Designing an antibody Fv against a DUF4280 domain-containing protein

The binder covers a patch of a DUF4280 domain-containing protein from Bacteroidota, made up of a short hydrophobic strand, the loop leading into it, and neighboring loops that mix aromatic, polar and charged side chains.

Target sequence: MPKYLTEKTILRCSCSITPGALEVTSQMFYIINGLKVATASDNKPIVNIPCFGNCMQCSPLQPCIPIPLTWEKLSTHFDVNGSKCLTQNSYIRCARGGIISILFVAQETTEEDA

Starting Fv: VH: QVQLQESGPGLVKPSETLSLTCTVSGGSVSERNVLWGWIRQPPGKGLEWIGSIDSRGDTPYNPSLKSRVTISVDTSKNQFSLKMNSMTAADTAVYYCARLDLFDLLPSLGIYQYRLAYWGQGTLVTVSS VL: QSALTQPPSVSGAPGQRVAISCTGSSATIGPNNPVHWYQQLPRTAPKLLIYGNSKRASGVPDRFSGSQSGTSASLVITGLQPEDEADYFCQSLMDSENRLVFGTGTKVTVL

Folding the sequences together gives this model.
């Protein structure tokens, strides 16, 4: 069973080598290991989906400001108030041609710090 | 053992800013996995959540009030505060501070949810010209 | 139209059973969006009574019980006591709006 995503999940874009952290703003009340649970509504550029450094598909290289579409491969077993949650299998396409996927799940690190 | 006590003016003039403070005893405003919240209740009416703040400074606000509300924490005084701009007669209410604690929602999945566990005594704020 | 609707009042004699409904929608009540209940005695702050649909907060007598079915919840008081005369509020989370919502409130009158 894939792990649910939370804030501080490390994302990667297929068009960049610089990973970034997912930010959760869709809800504040559901928690896994001290971290806010991510939902399909956490899809806003710069707010939820970070800049991934330079876009490797640009010439010359330009800072990658993502244009995220819709999260895909959502949870089928857990909703937060009707919003589908994200899992390790989830990804979101960028209108600029990249695919943003999960690099690392952050839950274990936060527990150890607590 | 955690206790919450509201303080601030009981009377505010229309268009002015409300400023309330909640003093926490028996615990710390910096405690992890806790939200500190504000709720209000107009006389003889129901409850309305205003907003909350966590130890990291994340502040969810009620969308209907978001444009005029600020919640903040003062760790040196073990307090958290509410500021609400542009007060009107409709904002006359008893204002409560509160603490939200986690409970096990789905233990097999490690999923927790915040619940309102502790409430302050409440302070009446009247908006009058 | 309120997000969670409760009857304005219910009443019963001491020893009787009263039930308070909390009617929501798929946006406010569901399997992963439980209902919490608060008791507000006259001129006092609300106090957590039931959380997670059916779990009693510390010190709450067994005569208080809660349940959830579909998009509705219920608080039941058996063996009604004079000290149970209070206002009762249900509470849940509003779907996609990142906020707490309270029911309209129910006044319980003993006799």
């Amino acid at each position: 069973m894939p792990k649910y995503l939370t804030e501080k999940t490390i994302l990667r874009c297929s068009c960049s080598i610089t990973p970034g952290a997912l930010e959760v703003t869709s809800q504040m009340f559901y928690i896994i290991n001290g971290l806010k649970v991510a939902t399909a509504s956490d899809n806003k550029p710069i707010v939820n989906i970070p800049c991934f450094g330079n876009c490797m598909q640009c010439s010359p290289l330009q800072p990658c400001i993502p244009i995220p579409l819709t999260w895909e491969k959502l949870s089928t077993h857990f909703d937060v108030n009707g919003s589908k949650c994200l899992t390790q299998n989830s990804y979101i396409r960028c209108a600029r041609g990249g695919i943003i996927s999960i690099l690392f799940v952050a839950q274990e690190t936060t527990e150890e710090d607590a | 053992q955690v206790q919450l006590q509201e303080s601030g003016p009981g009377l505010v003039k229309p268009s002015e800013t409300l400023s309330l403070t909640c003093t926490v005893s028996g615990g710390s405003v910096s405690e992890r996995n806790v939200l500190w919240g504000w709720i209000r209740q107009p006389p003889g009416k129901g409850l309305e959540w205003i907003g909350s703040i966590d130890s990291r400074g994340d502040t969810p606000y009620n969308p209907s009030l978001k444009s005029r509300v600020t919640i903040s924490v003062d760790t040196s005084k073990n307090q958290f505060s509410l500021k609400m701009n542009s007060m009107t007669a409709a904002d006359t209410a008893v204002y409560y501070c509160a603490r939200l604690d986690l409970f096990d929602l789905l233990p097999s999945l490690g999923i927790y949810q915040y619940r309102l566990a502790y409430w302050g005594q409440g302070t009446l704020v009247t908006v009058s010209s | 139209q309120s997000a969670l609707t409760q009857p304005p009042s219910v009443s019963g004699a001491p020893g009787q059973r009263v039930a308070i409904s909390c009617t929501g929608s798929s946006a406010t009540i569901g399997p992963n969006n439980p209902v919490h209940w608060y008791q507000q005695l006259p001129r006092t702050a609300p106090k957590l009574l039931i959380y997670g649909n059916s779990k009693r907060a510390s010190g709450v007598p067994d005569r208080f019980s809660g349940s959830q079915s579909g998009t509705s919840a219920s608080l039941v008081i058996t063996g009604l006591q004079p000290e149970d005369e209070a206002d009762y509020f249900c509470q849940s989370l509003m779907d996609s709006e990142n906020r707490l919502v309270f029911g309209t409130g129910t006044k319980v009158t003993v006799l």

Residues are numbered sequentially along each chain, not by an antibody scheme. All structures and changes in binding here are computed, and none has been measured. Each design is built on and compared with the working design, the best so far, which is initially the starting Fv.

1. Heavy-chain Ile111Met and Tyr112Phe alter CDR-H3, where Ile111 lies against target Tyr4, Ile32 and Phe78, and Tyr112 shares a backbone hydrogen bond with target Ile31. The design is predicted to bind more weakly. Phe112 keeps that bond, but Met111 loses target Tyr4, and light-chain Asn32 loses its hydrogen bond to target Asp79. Branched isoleucine may fit here better than flexible methionine.

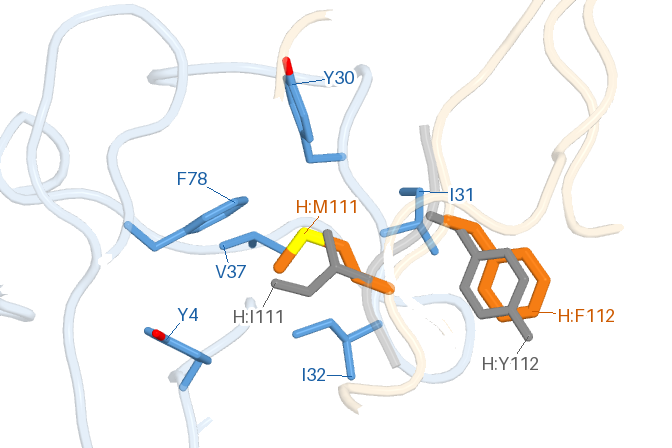
Heavy-chain Ile111Met and Tyr112Phe, with old side chains gray, new ones orange, and target residues including Tyr4, Ile31, Ile32 and Phe78 blue. Only one of the repeated predictions is pictured each time, with dashes for its possible hydrogen bonds; the text counts only contacts that most of the models share.

2. Heavy-chain Tyr114Asp comes with light-chain Leu93Ile. Tyr114 rests on target Phe29 and Ile31 and pairs backbones with Phe29, while Leu93 touches target Phe29 and Tyr30. Predicted binding is much weaker. The complex cannot be modelled reliably, so the new contacts are unknown. Putting a charge on this hydrophobic patch is a plausible cause.

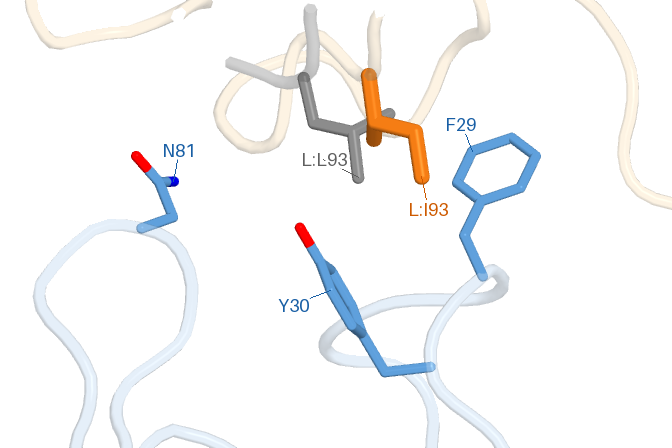
Light-chain Leu93Ile with target Phe29, Tyr30 and Asn81.

3. Heavy-chain Arg32His and Arg56Asn replace arginines. Arg32 has no stable contact, whereas Arg56 forms a salt bridge with target Glu7, near target Lys8. The pair is predicted to weaken binding. Neither new residue engages the target, and the missing salt bridge may contribute.

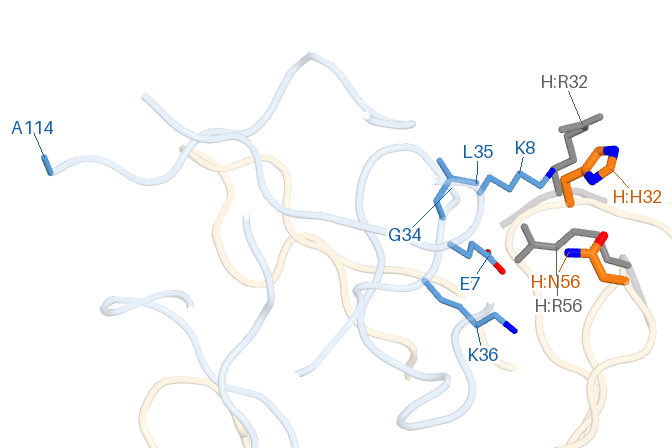
Heavy-chain Arg56Asn and Arg32His with target Glu7, Lys8 and Lys36.

4. Heavy-chain Gly110Asn and light-chain Arg99Gln change peripheral residues: Gly110 grazes target Ile31, Ile32 and Asn33, and Arg99 grazes target Phe29. This design is predicted to bind more tightly, and both edits enter the working design. The new residues still make only glancing contact, but heavy-chain Leu109 gains a backbone hydrogen bond to target Thr110, which heavy-chain Ile111 now touches too. The benefit may come from how CDR-H3 settles.

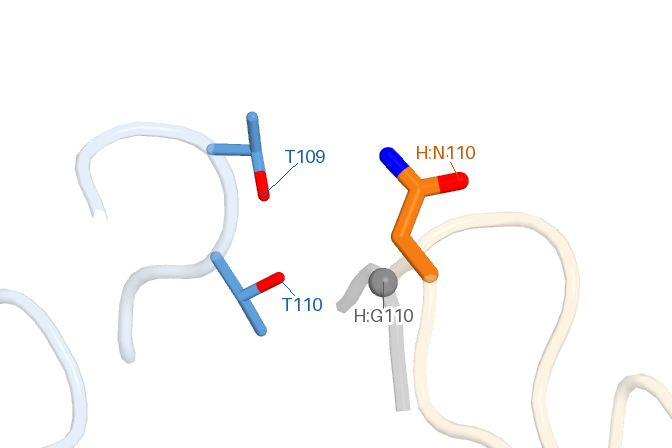
Heavy-chain Gly110Asn with target Thr109 and Thr110.

5. Heavy-chain Leu35Ser and Tyr114Asp replace side chains that meet target Phe29, with Tyr114 also covering target Ile31. The Fv is predicted to bind far more weakly. Neither new residue holds a contact, and the backbone bond to target Phe29 disappears. Small polar groups probably cover its ring poorly, even though other binder residues now reach it.

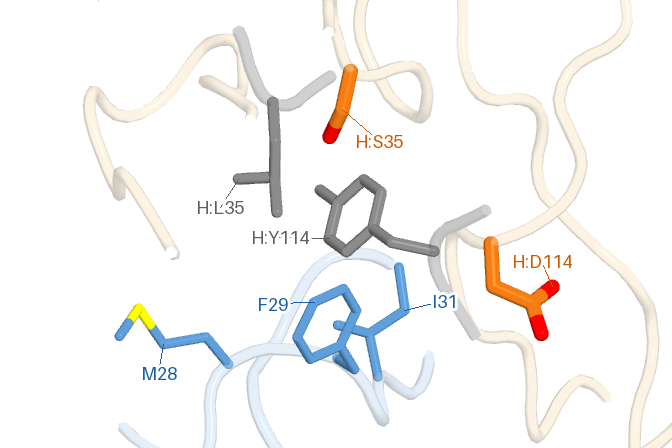
Heavy-chain Tyr114Asp and Leu35Ser with target Met28, Phe29 and Ile31.

6. Heavy-chain Leu106Ile and light-chain Leu100Tyr change leucines that touch target Phe78 and Phe29, respectively. Much weaker binding is predicted. Both contacts persist, but heavy-chain Tyr114 loses its backbone bond to target Phe29, and heavy-chain Leu109 and Ile111 trade target Thr110 for Tyr4. The bulkier tyrosine may crowd target Phe29 and disturb the backbone pairing.

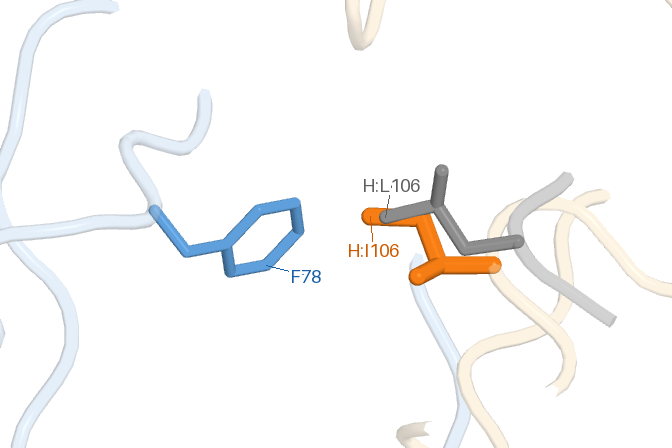
Heavy-chain Leu106Ile with target Phe78.

7. Heavy-chain Asp58Ile accompanies light-chain Leu93Val. Asp58 touches target Met28 and forms a salt bridge with target Lys36, and Leu93 sits against target Phe29 and Tyr30. The result is predicted to bind much more weakly. Val93 keeps its partners, while Ile58 only brushes target Lys36. Losing the charge pair is a likely cost, though the shorter valine may add to it.

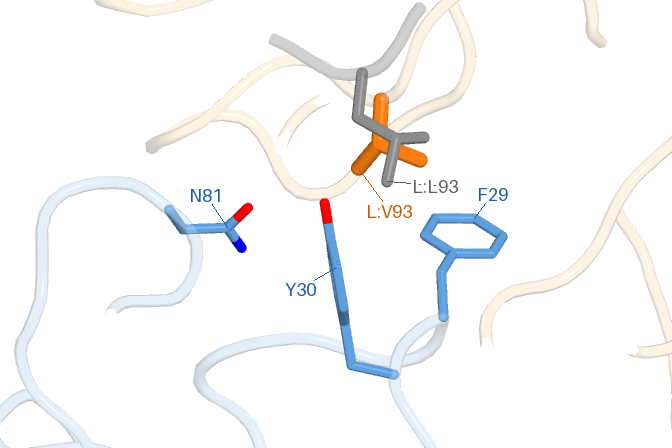
Light-chain Leu93Val with target Phe29, Tyr30 and Asn81.

8. The edits are heavy-chain Leu109Glu and Tyr114Leu. The Leu109 backbone bonds to target Thr110, and Tyr114 covers target Phe29 and Ile31. Binding is predicted to weaken. Leu114 preserves the tyrosine's contacts, backbone bond included, while Glu109 leaves target Thr110 for Tyr4. Leucine's hydrophobicity may explain why the loss is milder than in the Asp114 designs.

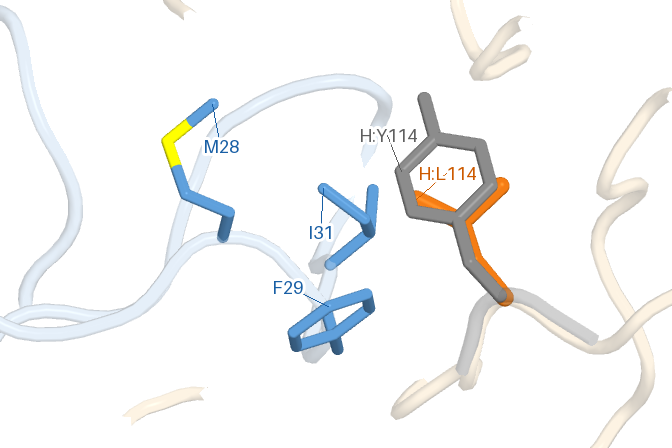
Heavy-chain Tyr114Leu with target Met28, Phe29 and Ile31.

9. Heavy-chain Tyr112Lys and light-chain Ser96Lys change residues that pair backbones with target Ile31 and Asn81, respectively. The prediction is tighter binding, and both lysines are carried forward. The backbone bonds remain, Lys96 now touches target Gly82 and hydrogen-bonds to its backbone, and heavy-chain Asn110 gains a hydrogen bond to target Asn33. These additions may explain the gain, and position 112 appears not to need a ring.

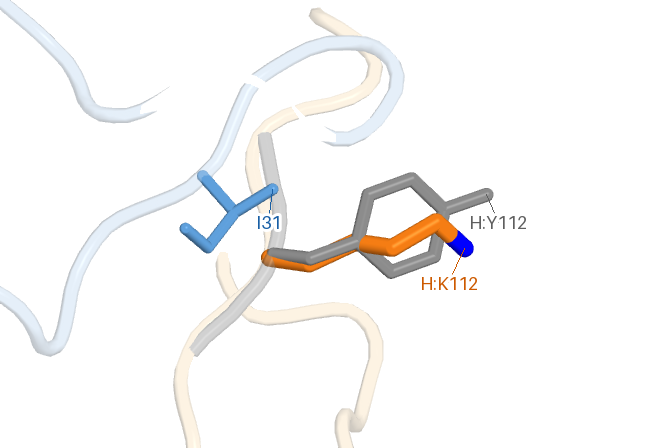
Heavy-chain Tyr112Lys with target Ile31.

10. Heavy-chain Gln113Leu is paired with light-chain Asp95Asn. Gln113 touches and hydrogen-bonds to target Tyr30, while Asp95 lies along target Asn81 and Gly82, bonding to the latter's backbone. The design is predicted to bind more tightly and becomes the working design. Both hydrogen bonds go, but Asn95 keeps its neighbors and Leu113 spans target Phe29 and Tyr30. Nonpolar contact with these rings may outweigh the lost bonds, although neither edit is tested alone.

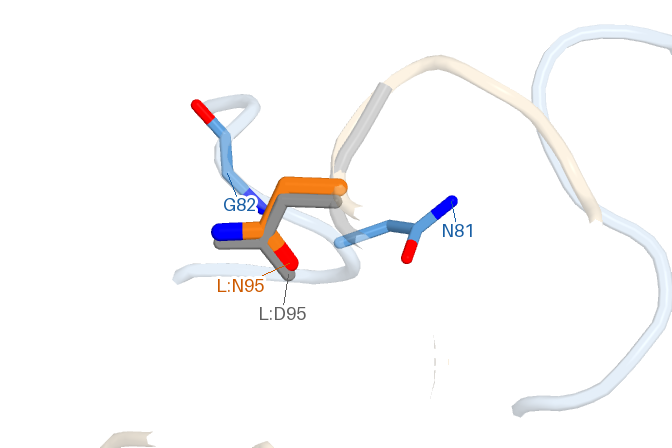
Light-chain Asp95Asn with target Asn81 and Gly82.

11. Heavy-chain Pro60Leu and Leu113Tyr enlarge the proline beside target Met28 and the leucine on target Phe29 and Tyr30. This Fv is predicted to bind more weakly. Both positions keep their partners and Leu60 adds target Phe29, yet contacts elsewhere with target Met28, Asp79 and Thr110 are lost. Extra bulk around the target's rings may displace neighboring loops.

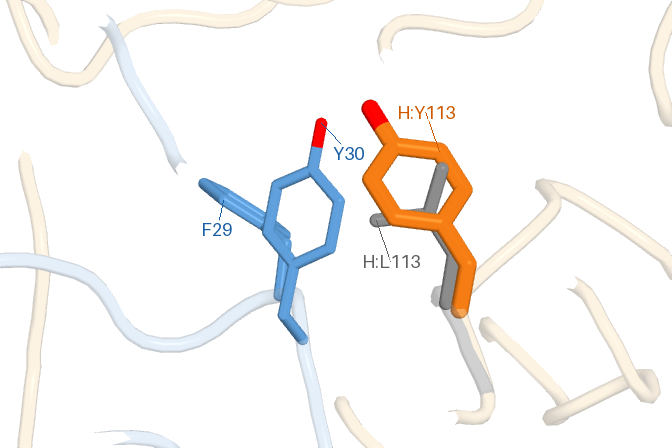
Heavy-chain Leu113Tyr with target Phe29 and Tyr30.

12. Heavy-chain Asn110Gly and Tyr114Asn replace the asparagine bonded to target Asn33 and the tyrosine over target Phe29 and Ile31. Predicted binding weakens sharply. Gly110 loses the hydrogen bond, and Asn114 merely skims target Phe29, without backbone pairing. Since asparagine is neutral, losing a large hydrophobic side chain at 114 seems costly even when no charge is added.

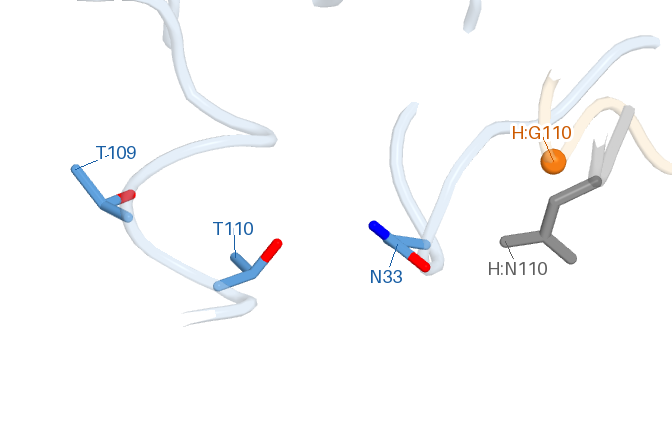
Heavy-chain Asn110Gly with target Asn33, Thr109 and Thr110.

13. Heavy-chain Leu35Met comes with light-chain Lys96Ile. Leu35 touches target Phe29, while Lys96 pairs backbones with target Asn81 and touches target Gly82. Weaker binding is predicted. Met35 still reaches its partner, but Ile96 makes no lasting contact, suggesting that a branched hydrophobic residue suits this polar target loop poorly.

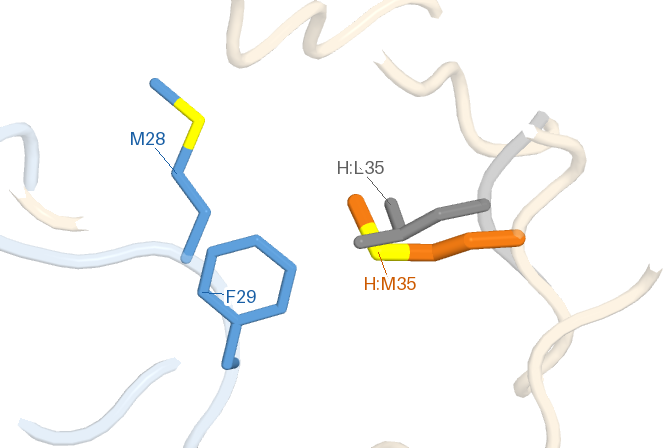
Heavy-chain Leu35Met with target Met28 and Phe29.

14. Heavy-chain Leu113Glu and light-chain Lys96Ser change the leucine on target Phe29 and Tyr30 and the lysine at target Asn81 and Gly82. The design is predicted to bind far more weakly. Glu113 hardly reaches the rings, and Ser96 only grazes target Asn81. A carboxylate probably suits the aromatic surface badly, and removing the lysine may compound the loss.

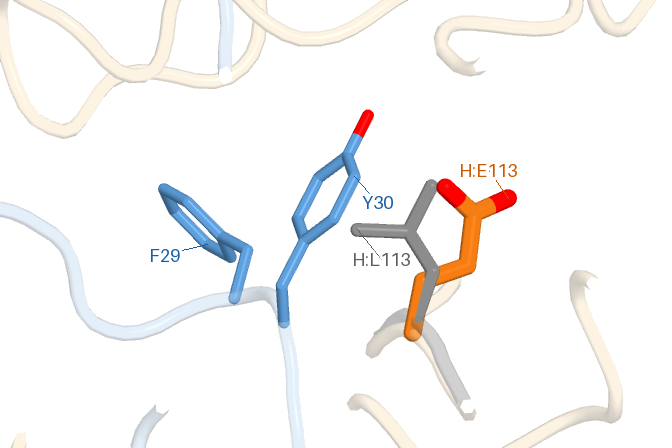
Heavy-chain Leu113Glu with target Phe29 and Tyr30.

15. Heavy-chain Asp54Glu and Arg56Lys both conserve charge. Asp54 has no stable contact, and Arg56 forms a salt bridge with target Glu7, near target Lys36. Predicted binding is essentially unchanged, and the edits are not kept. Neither new residue holds a contact, so the bridge appears dispensable here. The loss in design 3 may instead reflect reduced positive charge or heavy-chain Arg32His.

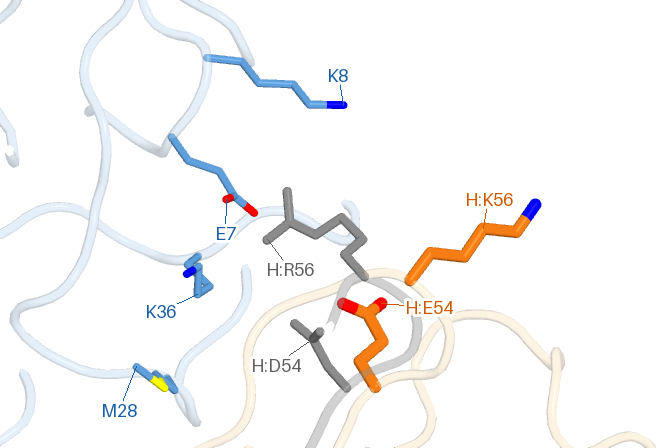
Heavy-chain Arg56Lys and Asp54Glu with target Glu7, Lys8, Met28 and Lys36.

16. Heavy-chain Leu35Ile and Leu106Val replace leucines touching target Phe29 and Phe78, respectively. The Fv is predicted to bind about as tightly as the working design, which stays as it is. Ile35 reaches target Met28 as well as Phe29, while Val106 nearly loses target Phe78. The effects may cancel, or both may be small.

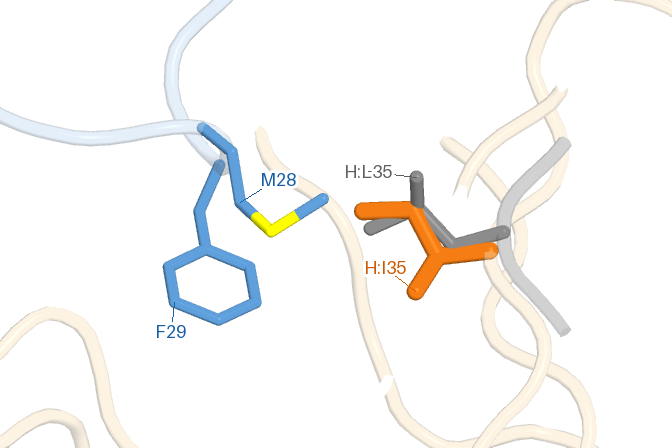
Heavy-chain Leu35Ile with target Met28 and Phe29.

Design 10 is the best overall. It carries heavy-chain Gly110Asn, Tyr112Lys and Gln113Leu with light-chain Asp95Asn, Ser96Lys and Arg99Gln. It is predicted to bind much more tightly than the starting Fv, and its interface is modelled with confidence.

Final Fv: VH: QVQLQESGPGLVKPSETLSLTCTVSGGSVSERNVLWGWIRQPPGKGLEWIGSIDSRGDTPYNPSLKSRVTISVDTSKNQFSLKMNSMTAADTAVYYCARLDLFDLLPSLNIKLYRLAYWGQGTLVTVSS VL: QSALTQPPSVSGAPGQRVAISCTGSSATIGPNNPVHWYQQLPRTAPKLLIYGNSKRASGVPDRFSGSQSGTSASLVITGLQPEDEADYFCQSLMNKENQLVFGTGTKVTVL

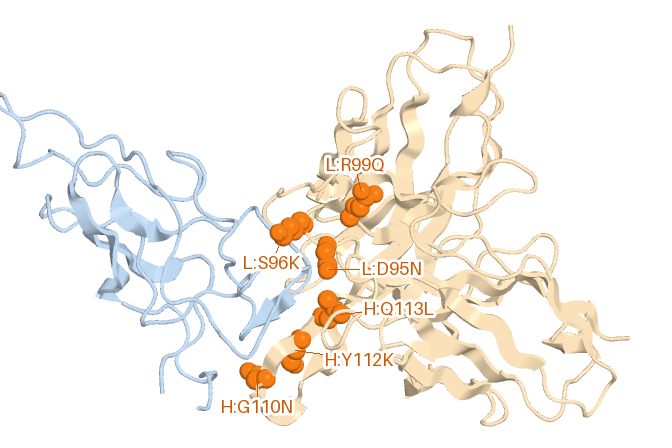
The whole final complex, with the target pale blue, the binder pale orange, and side chains that differ from the start as orange spheres.

Because the edits come in pairs, preferences at single positions are inferences. The predictions favor close hydrophobic cover of target Phe29, Tyr30 and Ile31: tyrosine at heavy-chain 114, leucine at heavy-chain 113, and medium aliphatic side chains at heavy-chain 35 and light-chain 93 and 100. Backbone hydrogen bonds from heavy-chain 112 and 114 hold CDR-H3 along this stretch, and heavy-chain Ile111 extends the cover to target Ile32 and Phe78.

Around that center, the predictions favor polar partners: heavy-chain Asp58 for target Lys36, heavy-chain Asn110 for target Asn33, and light-chain Asn95 and Lys96 for target Asn81 and Gly82. They disfavor acidic residues at heavy-chain 113 and 114, small polar residues at heavy-chain 114, added bulk around target Phe29, and hydrophobic replacements at heavy-chain 58 or light-chain 96.